# Mutating an antibody Fv against a Paenibacillaceae ribosomal protein L7Ae family protein

Target sequence: MVTGDEIVLKAIRSSEAKLVILAGDASDNTLKKFRDKCGSYKIPLVIGFDRESLGTSVGKPERVVLAVTDQGFAEMISKKMETMSEVEYIE

Starting Fv, numbered sequentially along each chain: VH: QVQLVQSGGEVKKPGASVKVSCKASGYGSSIPEVSWVRQAPGQGLEWMGWIFSRESSTKYAQKVQGRVSMTIDTHTSTANMELRSLRSDDTAVYYCAKFLEIIYGDVSLMIITVWGQGTTVTVSS VL: DVVMTQSPLSLPVTLGQPASISCRSSQSLLYENGLIVLSWFQQRPGQSPRRLIYKGSNRVSGVPDRFSGSGSGTDFTLKISRVEAEDVGVYYCMQELLSPPTFGGGTKVEIK

Co-folded model of the target and the binder:
């Protein structure tokens, strides 16, 4: 995984990013930027969670955006998110 | 682990307003986005609208446009939905829900991850 | 808005027998790469709805394999191969392809 606006944007443009995860509490400008870039480069984009939760996943206090660069891992995460249920989320 | 706890049921007269609150609790309880769905007695679910934490990002269903306001207070982790000029056909259970948005090109999926317990609003004369 | 039409509205079923619920959309729910943007929800009595099926036919983790979704385009089906007492409730289809997301009117499954 890579993180940080410029690093993730570079990974999107180089097609190294296979999935981008963006915190739901990101600014409108950030949401628009990554929505547009992921759309243009046909990279799947997940918007949700919050910056504290994303930061925790990478050992930081807060992070607004992450990119998954491994295709197999990206597919596994996407499938997991698409199958989330209220019961599984609570756990 | 997040739970959504909604305000208690209310009985209102036609023409009044109702405000339903939805508080996120548990660790990591920010609520950057909420969707509102209602269910009239004996009827199906009806989407009312959604809001992202940035206040400029609201969208309301056409049937309630002009009568509904949705807000999120990030300091208290509380979403609010206010429905004004109540009618008897606004009698329903109102749900708040958190969601993930998954975008594939021009298509958005809204994956609802947590539902509130529901708030019964009864509008009777 | 996309209109979602379910049938039947009420479905009394004998325990252990199959149940089939139909959903029709007013517009195709098929997107690029064969993506079908149709979900099925179950709402047990007194509970909030929960997702059972996404993308037309995929079961959510923890959903029993007696539930299956099928269909394409505008016609979709949820099947329960052997109805159990815990399957009592109302089932809804939902489309997420076109804004706003819209739900079917529901099918109440009950035990005879």
């Amino acid at each position: 995984m890579v993180t940080g606006d410029e690093i993730v944007l570079k990974a999107i443009r180089s097609s190294e990013a296979k999935l981008v995860i963006l915190a739901g509490d990101a600014s409108d400008n950030t949401l628009k930027k990554f929505r547009d870039k992921c759309g243009s480069y046909k990279i799947p984009l997940v918007i949700g969670f919050d910056r504290e939760s994303l930061g925790t996943s990478v050992g930081k206090p807060e992070r607004v955006v992450l990119a998954v660069t491994d295709q197999g891992f990206a597919e596994m995460i996407s499938k997991k998110m698409e199958t989330m249920s209220e019961v599984e989320y609570i756990e | 682990q997040v739970q959504l706890v909604q305000s208690g049921g209310e009985v209102k007269k036609p023409g009044a307003s109702v405000k339903v609150s939805c508080k996120a609790s548990g660790y990591g309880s920010s609520i950057p986005e909420v969707s509102w769905v209602r269910q009239a007695p004996g009827q199906g679910l009806e989407w009312m609208g959604w809001i992202f934490s940035r206040e400029s990002s609201t969208k309301y269903a056409q049937k309630v446009q002009g009568r509904v306001s949705m807000t999120i207070d990030t300091h208290t982790s509380t979403a609010n939905m206010e429905l004004r000029s109540l009618r008897s056909d606004d009698t329903a259970v109102y749900y708040c829900a958190k969601f993930l948005e998954i975008i594939y090109g021009d298509v958005s999926l809204m994956i609802i991850t947590v539902w509130g317990q529901g708030t019964t609003v009864t509008v009777s004369s | 808005d996309v209109v979602m039409t379910q049938s039947p509205l009420s479905l009394p079923v004998t325990l252990g027998q199959p149940a089939s619920i139909s959903c029709r959309s007013s517009q195709s729910l098929l997107y690029e790469n064969g993506l079908i943007v149709l979900s099925w929800f179950q709402q047990r009595p007194g509970q909030s709805p929960r997702r059972l099926i996404y993308k037309g036919s995929n079961r959510v983790s923890g959903v029993p394999d007696r539930f299956s979704g099928s269909g394409s385009g505008t016609d979709f089906t949820l099947k329960i191969s052997r109805v159990e007492a815990e399957d009592v409730g109302v089932y809804y289809c939902m489309q997420e392809l076109l804004s706003p997301p819209t739900f079917g009117g529901g099918t109440k499954v009950e035990i005879k």

All structures and binding changes here were computed, not measured.

## VH I111V

The predicted consequence of VH I111V was essentially unchanged binding. In CDR-H3, isoleucine had grazed target M81, whereas the smaller valine rested against target E82 in a shifted pose. The starting Fv remained the reference.

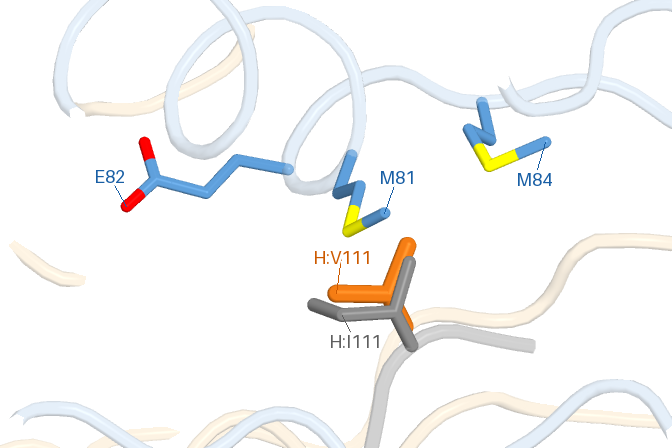
VH I111V near target M81, E82 and M84, with the old side chain gray, the new one orange and the target blue. These views use one predicted model apiece and draw its polar contacts as dashes; only those that persist from model to model count as bonds in the text.

## VH V34A

With VH V34A, the model anticipated an improvement in binding. Neither residue at this CDR-H1 position touched the target consistently, and VH S30 and I103 lost packing against target D50 and I47, respectively. The contacts did not explain the gain, but this design became the reference.

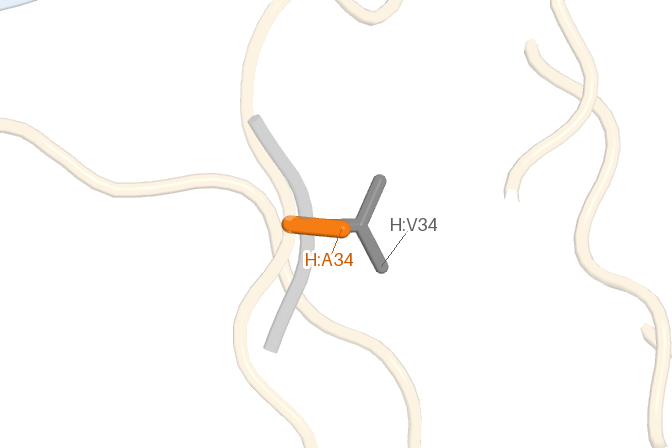
VH V34A, with no target residue near enough to draw.

## VH P32N

Relative to the reference, VH P32N probably bound better, according to the prediction. Proline in CDR-H1 had touched target G24, D25 and D50, while asparagine kept only D25. However, VH R54 gained a hydrogen bond to the backbone of target D25 and packing on A26, despite approaching the like-charged target R51. A flexible, neutral polar residue may have helped the loops settle. The mutation was carried forward.

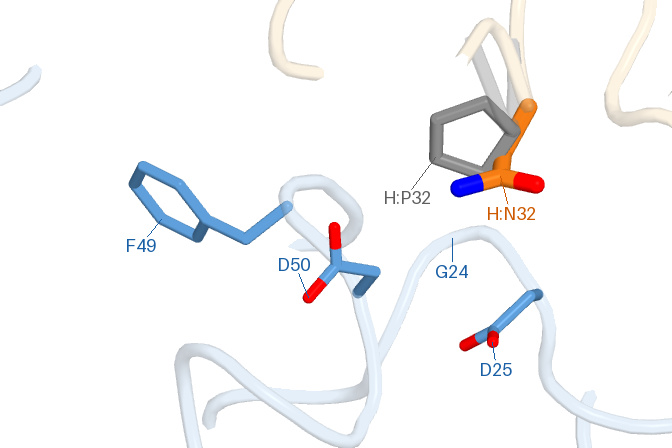
VH P32N beside target G24, D25, F49 and D50.

## VH E101I

VH E101I resulted in much weaker predicted binding. Isoleucine kept this CDR-H3 position's backbone hydrogen bond with target I47 but could not replace the salt bridge to target R35. That charge pair likely mattered, even though a new one formed between VH R54 and target D28. Glutamate stayed.

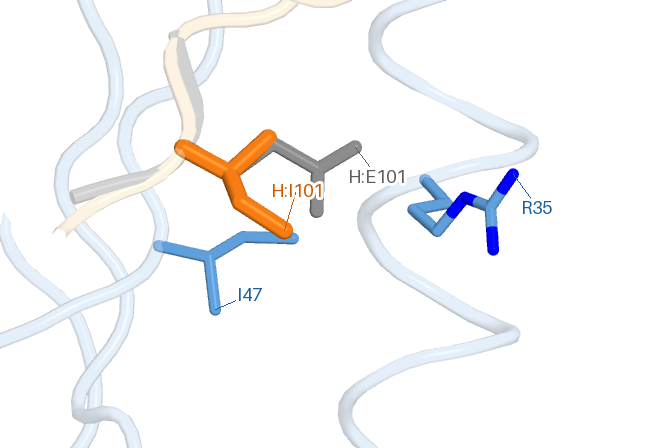
VH E101I with target R35 and I47.

## VH N32D

Giving the binder VH N32D led to a large loss of modelled binding. Aspartate touched target G24 as well as D25, but it placed a negative charge beside an acidic residue. Repulsion would explain why both neutral residues, proline and asparagine, were tolerated here. The reference kept asparagine.

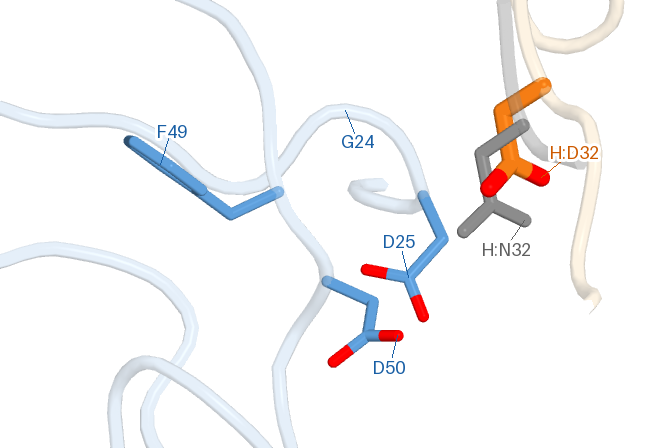
VH N32D among target G24, D25, F49 and D50.

## VH L100Q

Compared with the reference, VH L100Q was predicted to bind far worse and was dropped. Leucine in CDR-H3 had nestled against target G48, F49 and M81. With glutamine, the model could not place the antibody reliably, so new contacts could not be read. A polar amide was plausibly a poor match for this greasy patch.

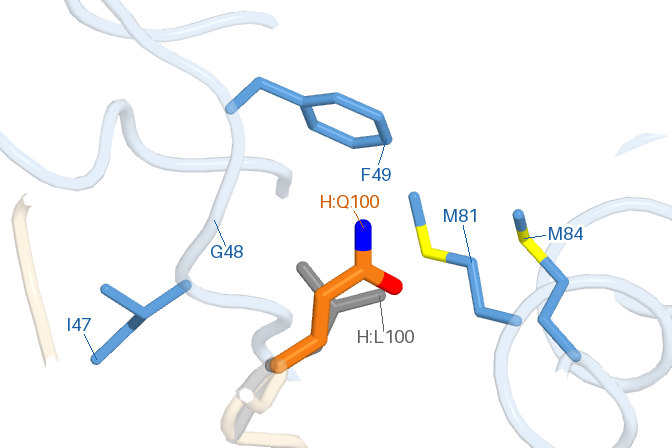
VH L100Q near target I47, G48, F49, M81 and M84.

## VH L100V

The computed effect of VH L100V was sharply weakened binding. Of leucine's three target partners, valine retained only F49. Together with the glutamine design, this suggested that the site needed both hydrophobicity and reach. Leucine was retained.

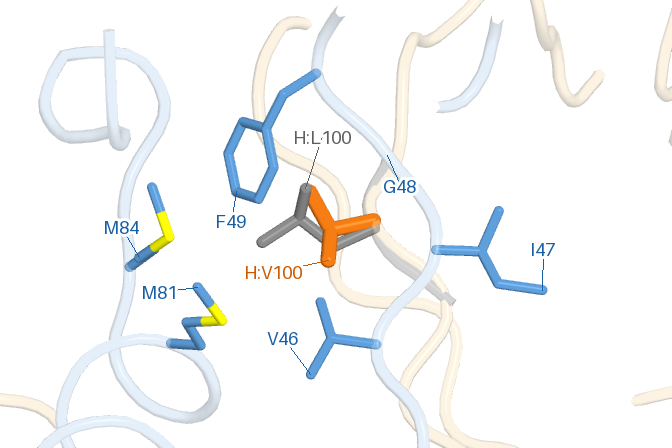
VH L100V near target G48, F49, M81 and M84.

## VL K55P

When the binder took on VL K55P, the expected result was a major loss of binding. Lysine in CDR-L2 had formed a salt bridge with target E82, while proline made no lasting contact and the pose moved. Both the missing charge and the stiffer backbone could have contributed. The mutation was discarded.

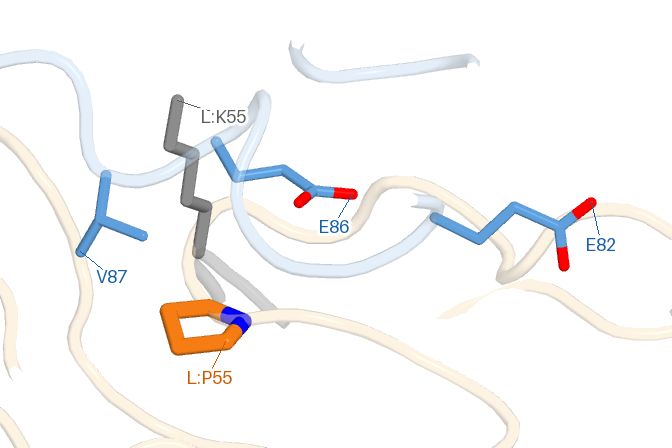
VL K55P with target E82, E86 and V87.

## VH I112L

Against the reference, VH I112L probably bound far worse in the model and was not kept. This CDR-H3 isoleucine had only brushed target M84, and leucine had no regular partner. That seemed too little to explain the drop. VH F52 and E55 also lost packing, so the altered branching may have acted through loop shape.

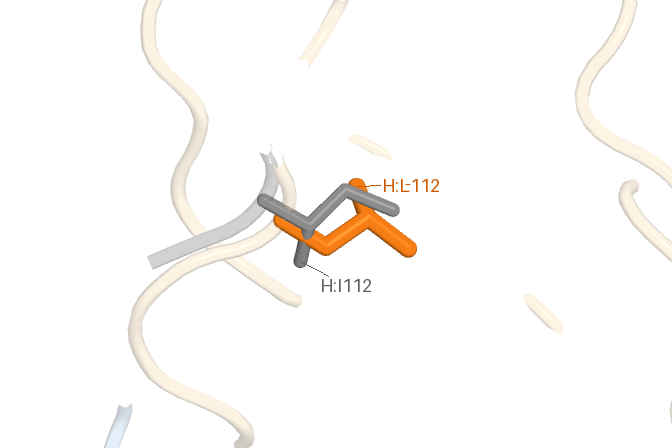
VH I112L, with no target residue within drawing range.

## VH E55D

The consequence of VH E55D was greatly weakened binding in the prediction. Glutamate in CDR-H2 had lain against target L31 and formed a salt bridge with R35, despite the nearby acidic target D28. Aspartate merely skimmed D28, and the pose shifted. Being one carbon shorter, it apparently could not deliver the same charge to the arginine. Glutamate remained.

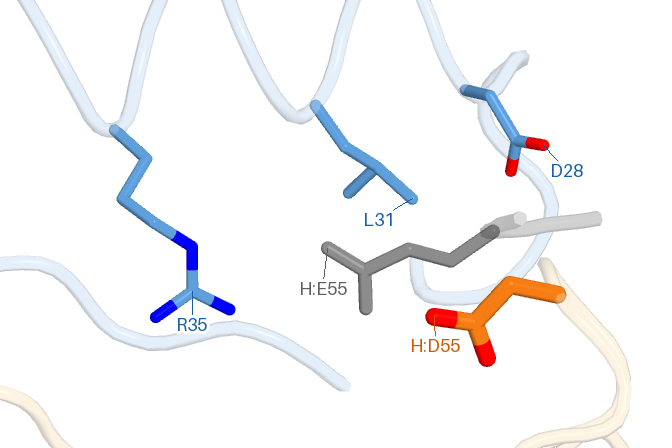
VH E55D with target D28, L31 and R35.

## VH S56M

Adopting VH S56M brought a steep loss of predicted binding, so the reference stood. Serine in CDR-H2 had hydrogen-bonded to target D28 through both backbone and side chain, and methionine kept neither bond. Its bulk and lack of a hydroxyl likely suited the carboxylate poorly.

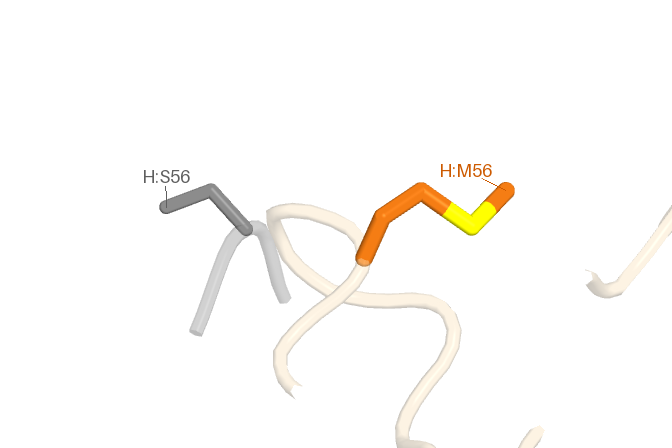
VH S56M, with the old binder overlaid on the new pose and no target residue close enough to show.

## VH F52P

Relative to the reference, VH F52P was expected to bind worse and was set aside. The CDR-H2 phenylalanine had packed against target G24 and I47, whereas proline held no steady contact. VH R54 also lost its hold on target D25 and A26. Proline was probably too compact to replace the aromatic ring.

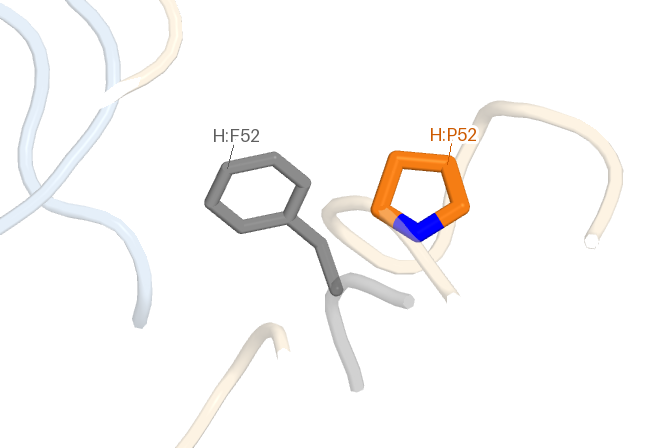
VH F52P, with the old binder superimposed on the new pose and no target residue near enough to appear.

## VL V60D

VL V60D had the effect of strengthening predicted binding. Valine in CDR-L2 had lightly touched target T83, and aspartate lightly touched both T83 and S85. Elsewhere, framework residue VL R51 gained a hydrogen bond to the backbone of target E82, and VH E101 gained packing on target I47. The benefit may have been indirect, perhaps from the carboxylate positioning that arginine. This design became the reference.

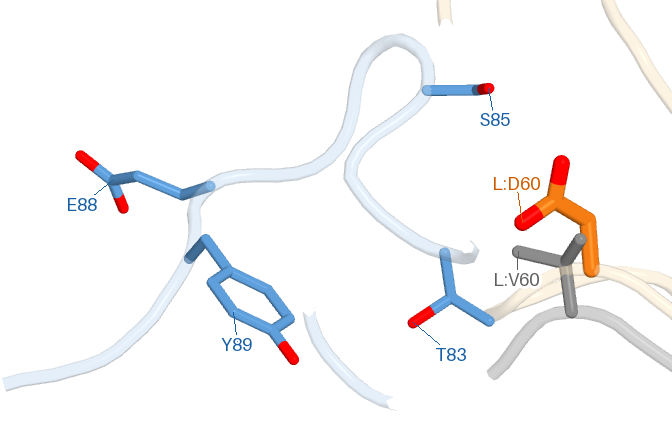
VL V60D beside target T83, S85, E88 and Y89.

## VL D60S

Were the binder to carry VL D60S, the model indicated, it would lose much of its binding. Serine kept only the faint touch on target T83, and VH F52 lost its packing. Since valine had also fared worse than aspartate, charge or shape seemed more important than polarity alone, though such light contacts could not settle the cause. Aspartate stayed.

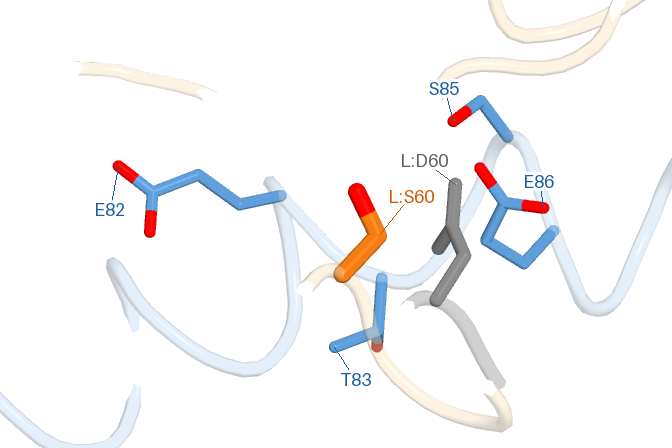
VL D60S beside target E82, T83, S85 and E86.

## VH F52Q

Next to the reference, VH F52Q probably bound far worse, by the model's estimate. Glutamine lost the packing on target G24 and I47, and the pose changed. As with proline, VH R54 lost contacts too, suggesting that the broad nonpolar ring helped seat CDR-H2. Phenylalanine was kept.

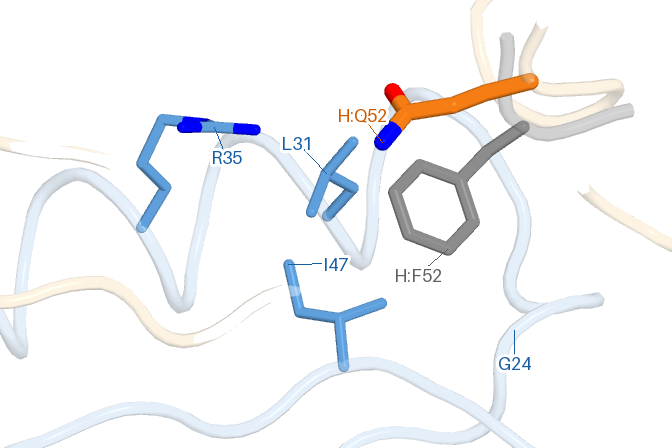
VH F52Q with target G24, L31, R35 and I47.

## VH Y104N

The modelled consequence of VH Y104N was much weaker binding. Tyrosine in CDR-H3 had leaned on target P44 while hydrogen-bonding to E82. Asparagine made only a glancing contact with P44 and was presumably too short to do both jobs. The reference was unchanged.

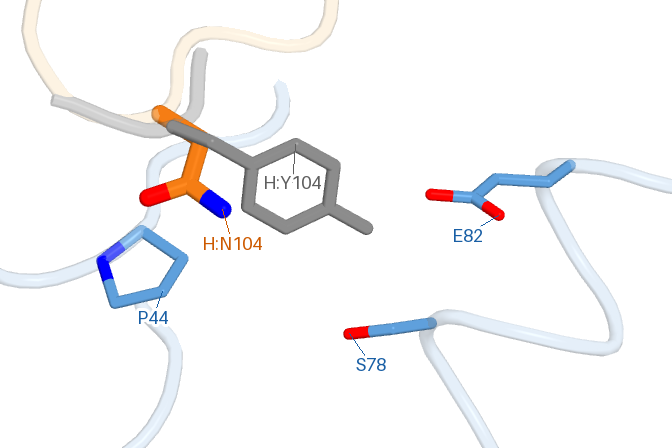
VH Y104N with target P44, S78 and E82.

## VH R54G

Introducing VH R54G produced no real change in predicted binding. The CDR-H2 arginine had bonded to the backbone of target D25 and packed on A26 and S27, but sat near the positive target R51. Glycine instead made a backbone hydrogen bond with target D28, and VH S30 gained a hydrogen bond to target D50. These bonds and relief from repulsion may have offset the lost contacts. The reference kept arginine.

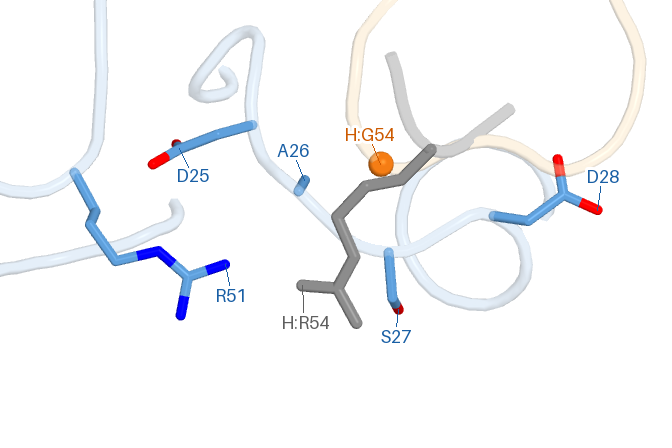
VH R54G with target D25, A26, S27, D28 and R51.

## What the predictions favored for this target

The best design combined VH V34A, VH P32N and VL V60D, and was predicted to bind far better than the start, with a confidently modelled interface.

Final sequence: VH: QVQLVQSGGEVKKPGASVKVSCKASGYGSSINEASWVRQAPGQGLEWMGWIFSRESSTKYAQKVQGRVSMTIDTHTSTANMELRSLRSDDTAVYYCAKFLEIIYGDVSLMIITVWGQGTTVTVSS VL: DVVMTQSPLSLPVTLGQPASISCRSSQSLLYENGLIVLSWFQQRPGQSPRRLIYKGSNRDSGVPDRFSGSGSGTDFTLKISRVEAEDVGVYYCMQELLSPPTFGGGTKVEIK

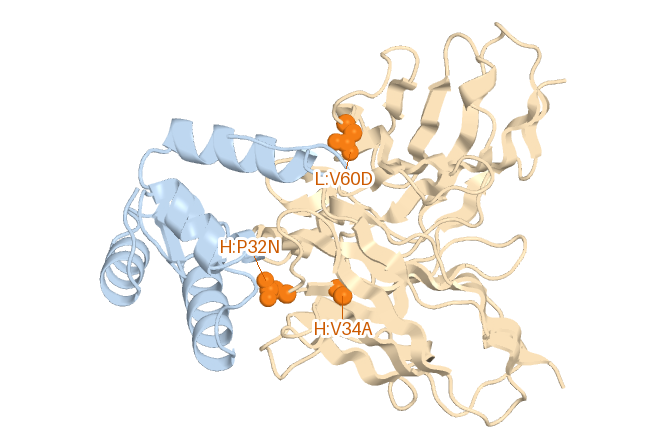
The final complex, with the target pale blue, the binder pale orange and side chains differing from the start as orange spheres.

The predictions favored a CDR-H3 lying along the target's strand, with backbone hydrogen bonds from VH E101 to target I47 and from VH I103 to target L45. Around it, they favored a hydrophobe with leucine's reach at VH 100 for the target F49 patch, an aromatic ring at VH 52 for target G24 and I47, and tyrosine at VH 104 to span target P44 and E82.

The preferred polar partners were glutamates at VH 55 and 101 for target R35, serine at VH 56 for target D28, and lysine at VL 55 for target E82. Neutral asparagine did best at VH 32. Alanine at VH 34, isoleucine at VH 112 and aspartate at VL 60 were preferred despite little or no direct contact, while VH 54 and 111 each tolerated the one substitution tried.

The changes to avoid, on these predictions, were an acid at VH 32 beside target D25, shorter or polar replacements for the packing residues at VH 52, 100 and 104, bulk at VH 56, and anything that broke the salt bridges to target R35 or E82.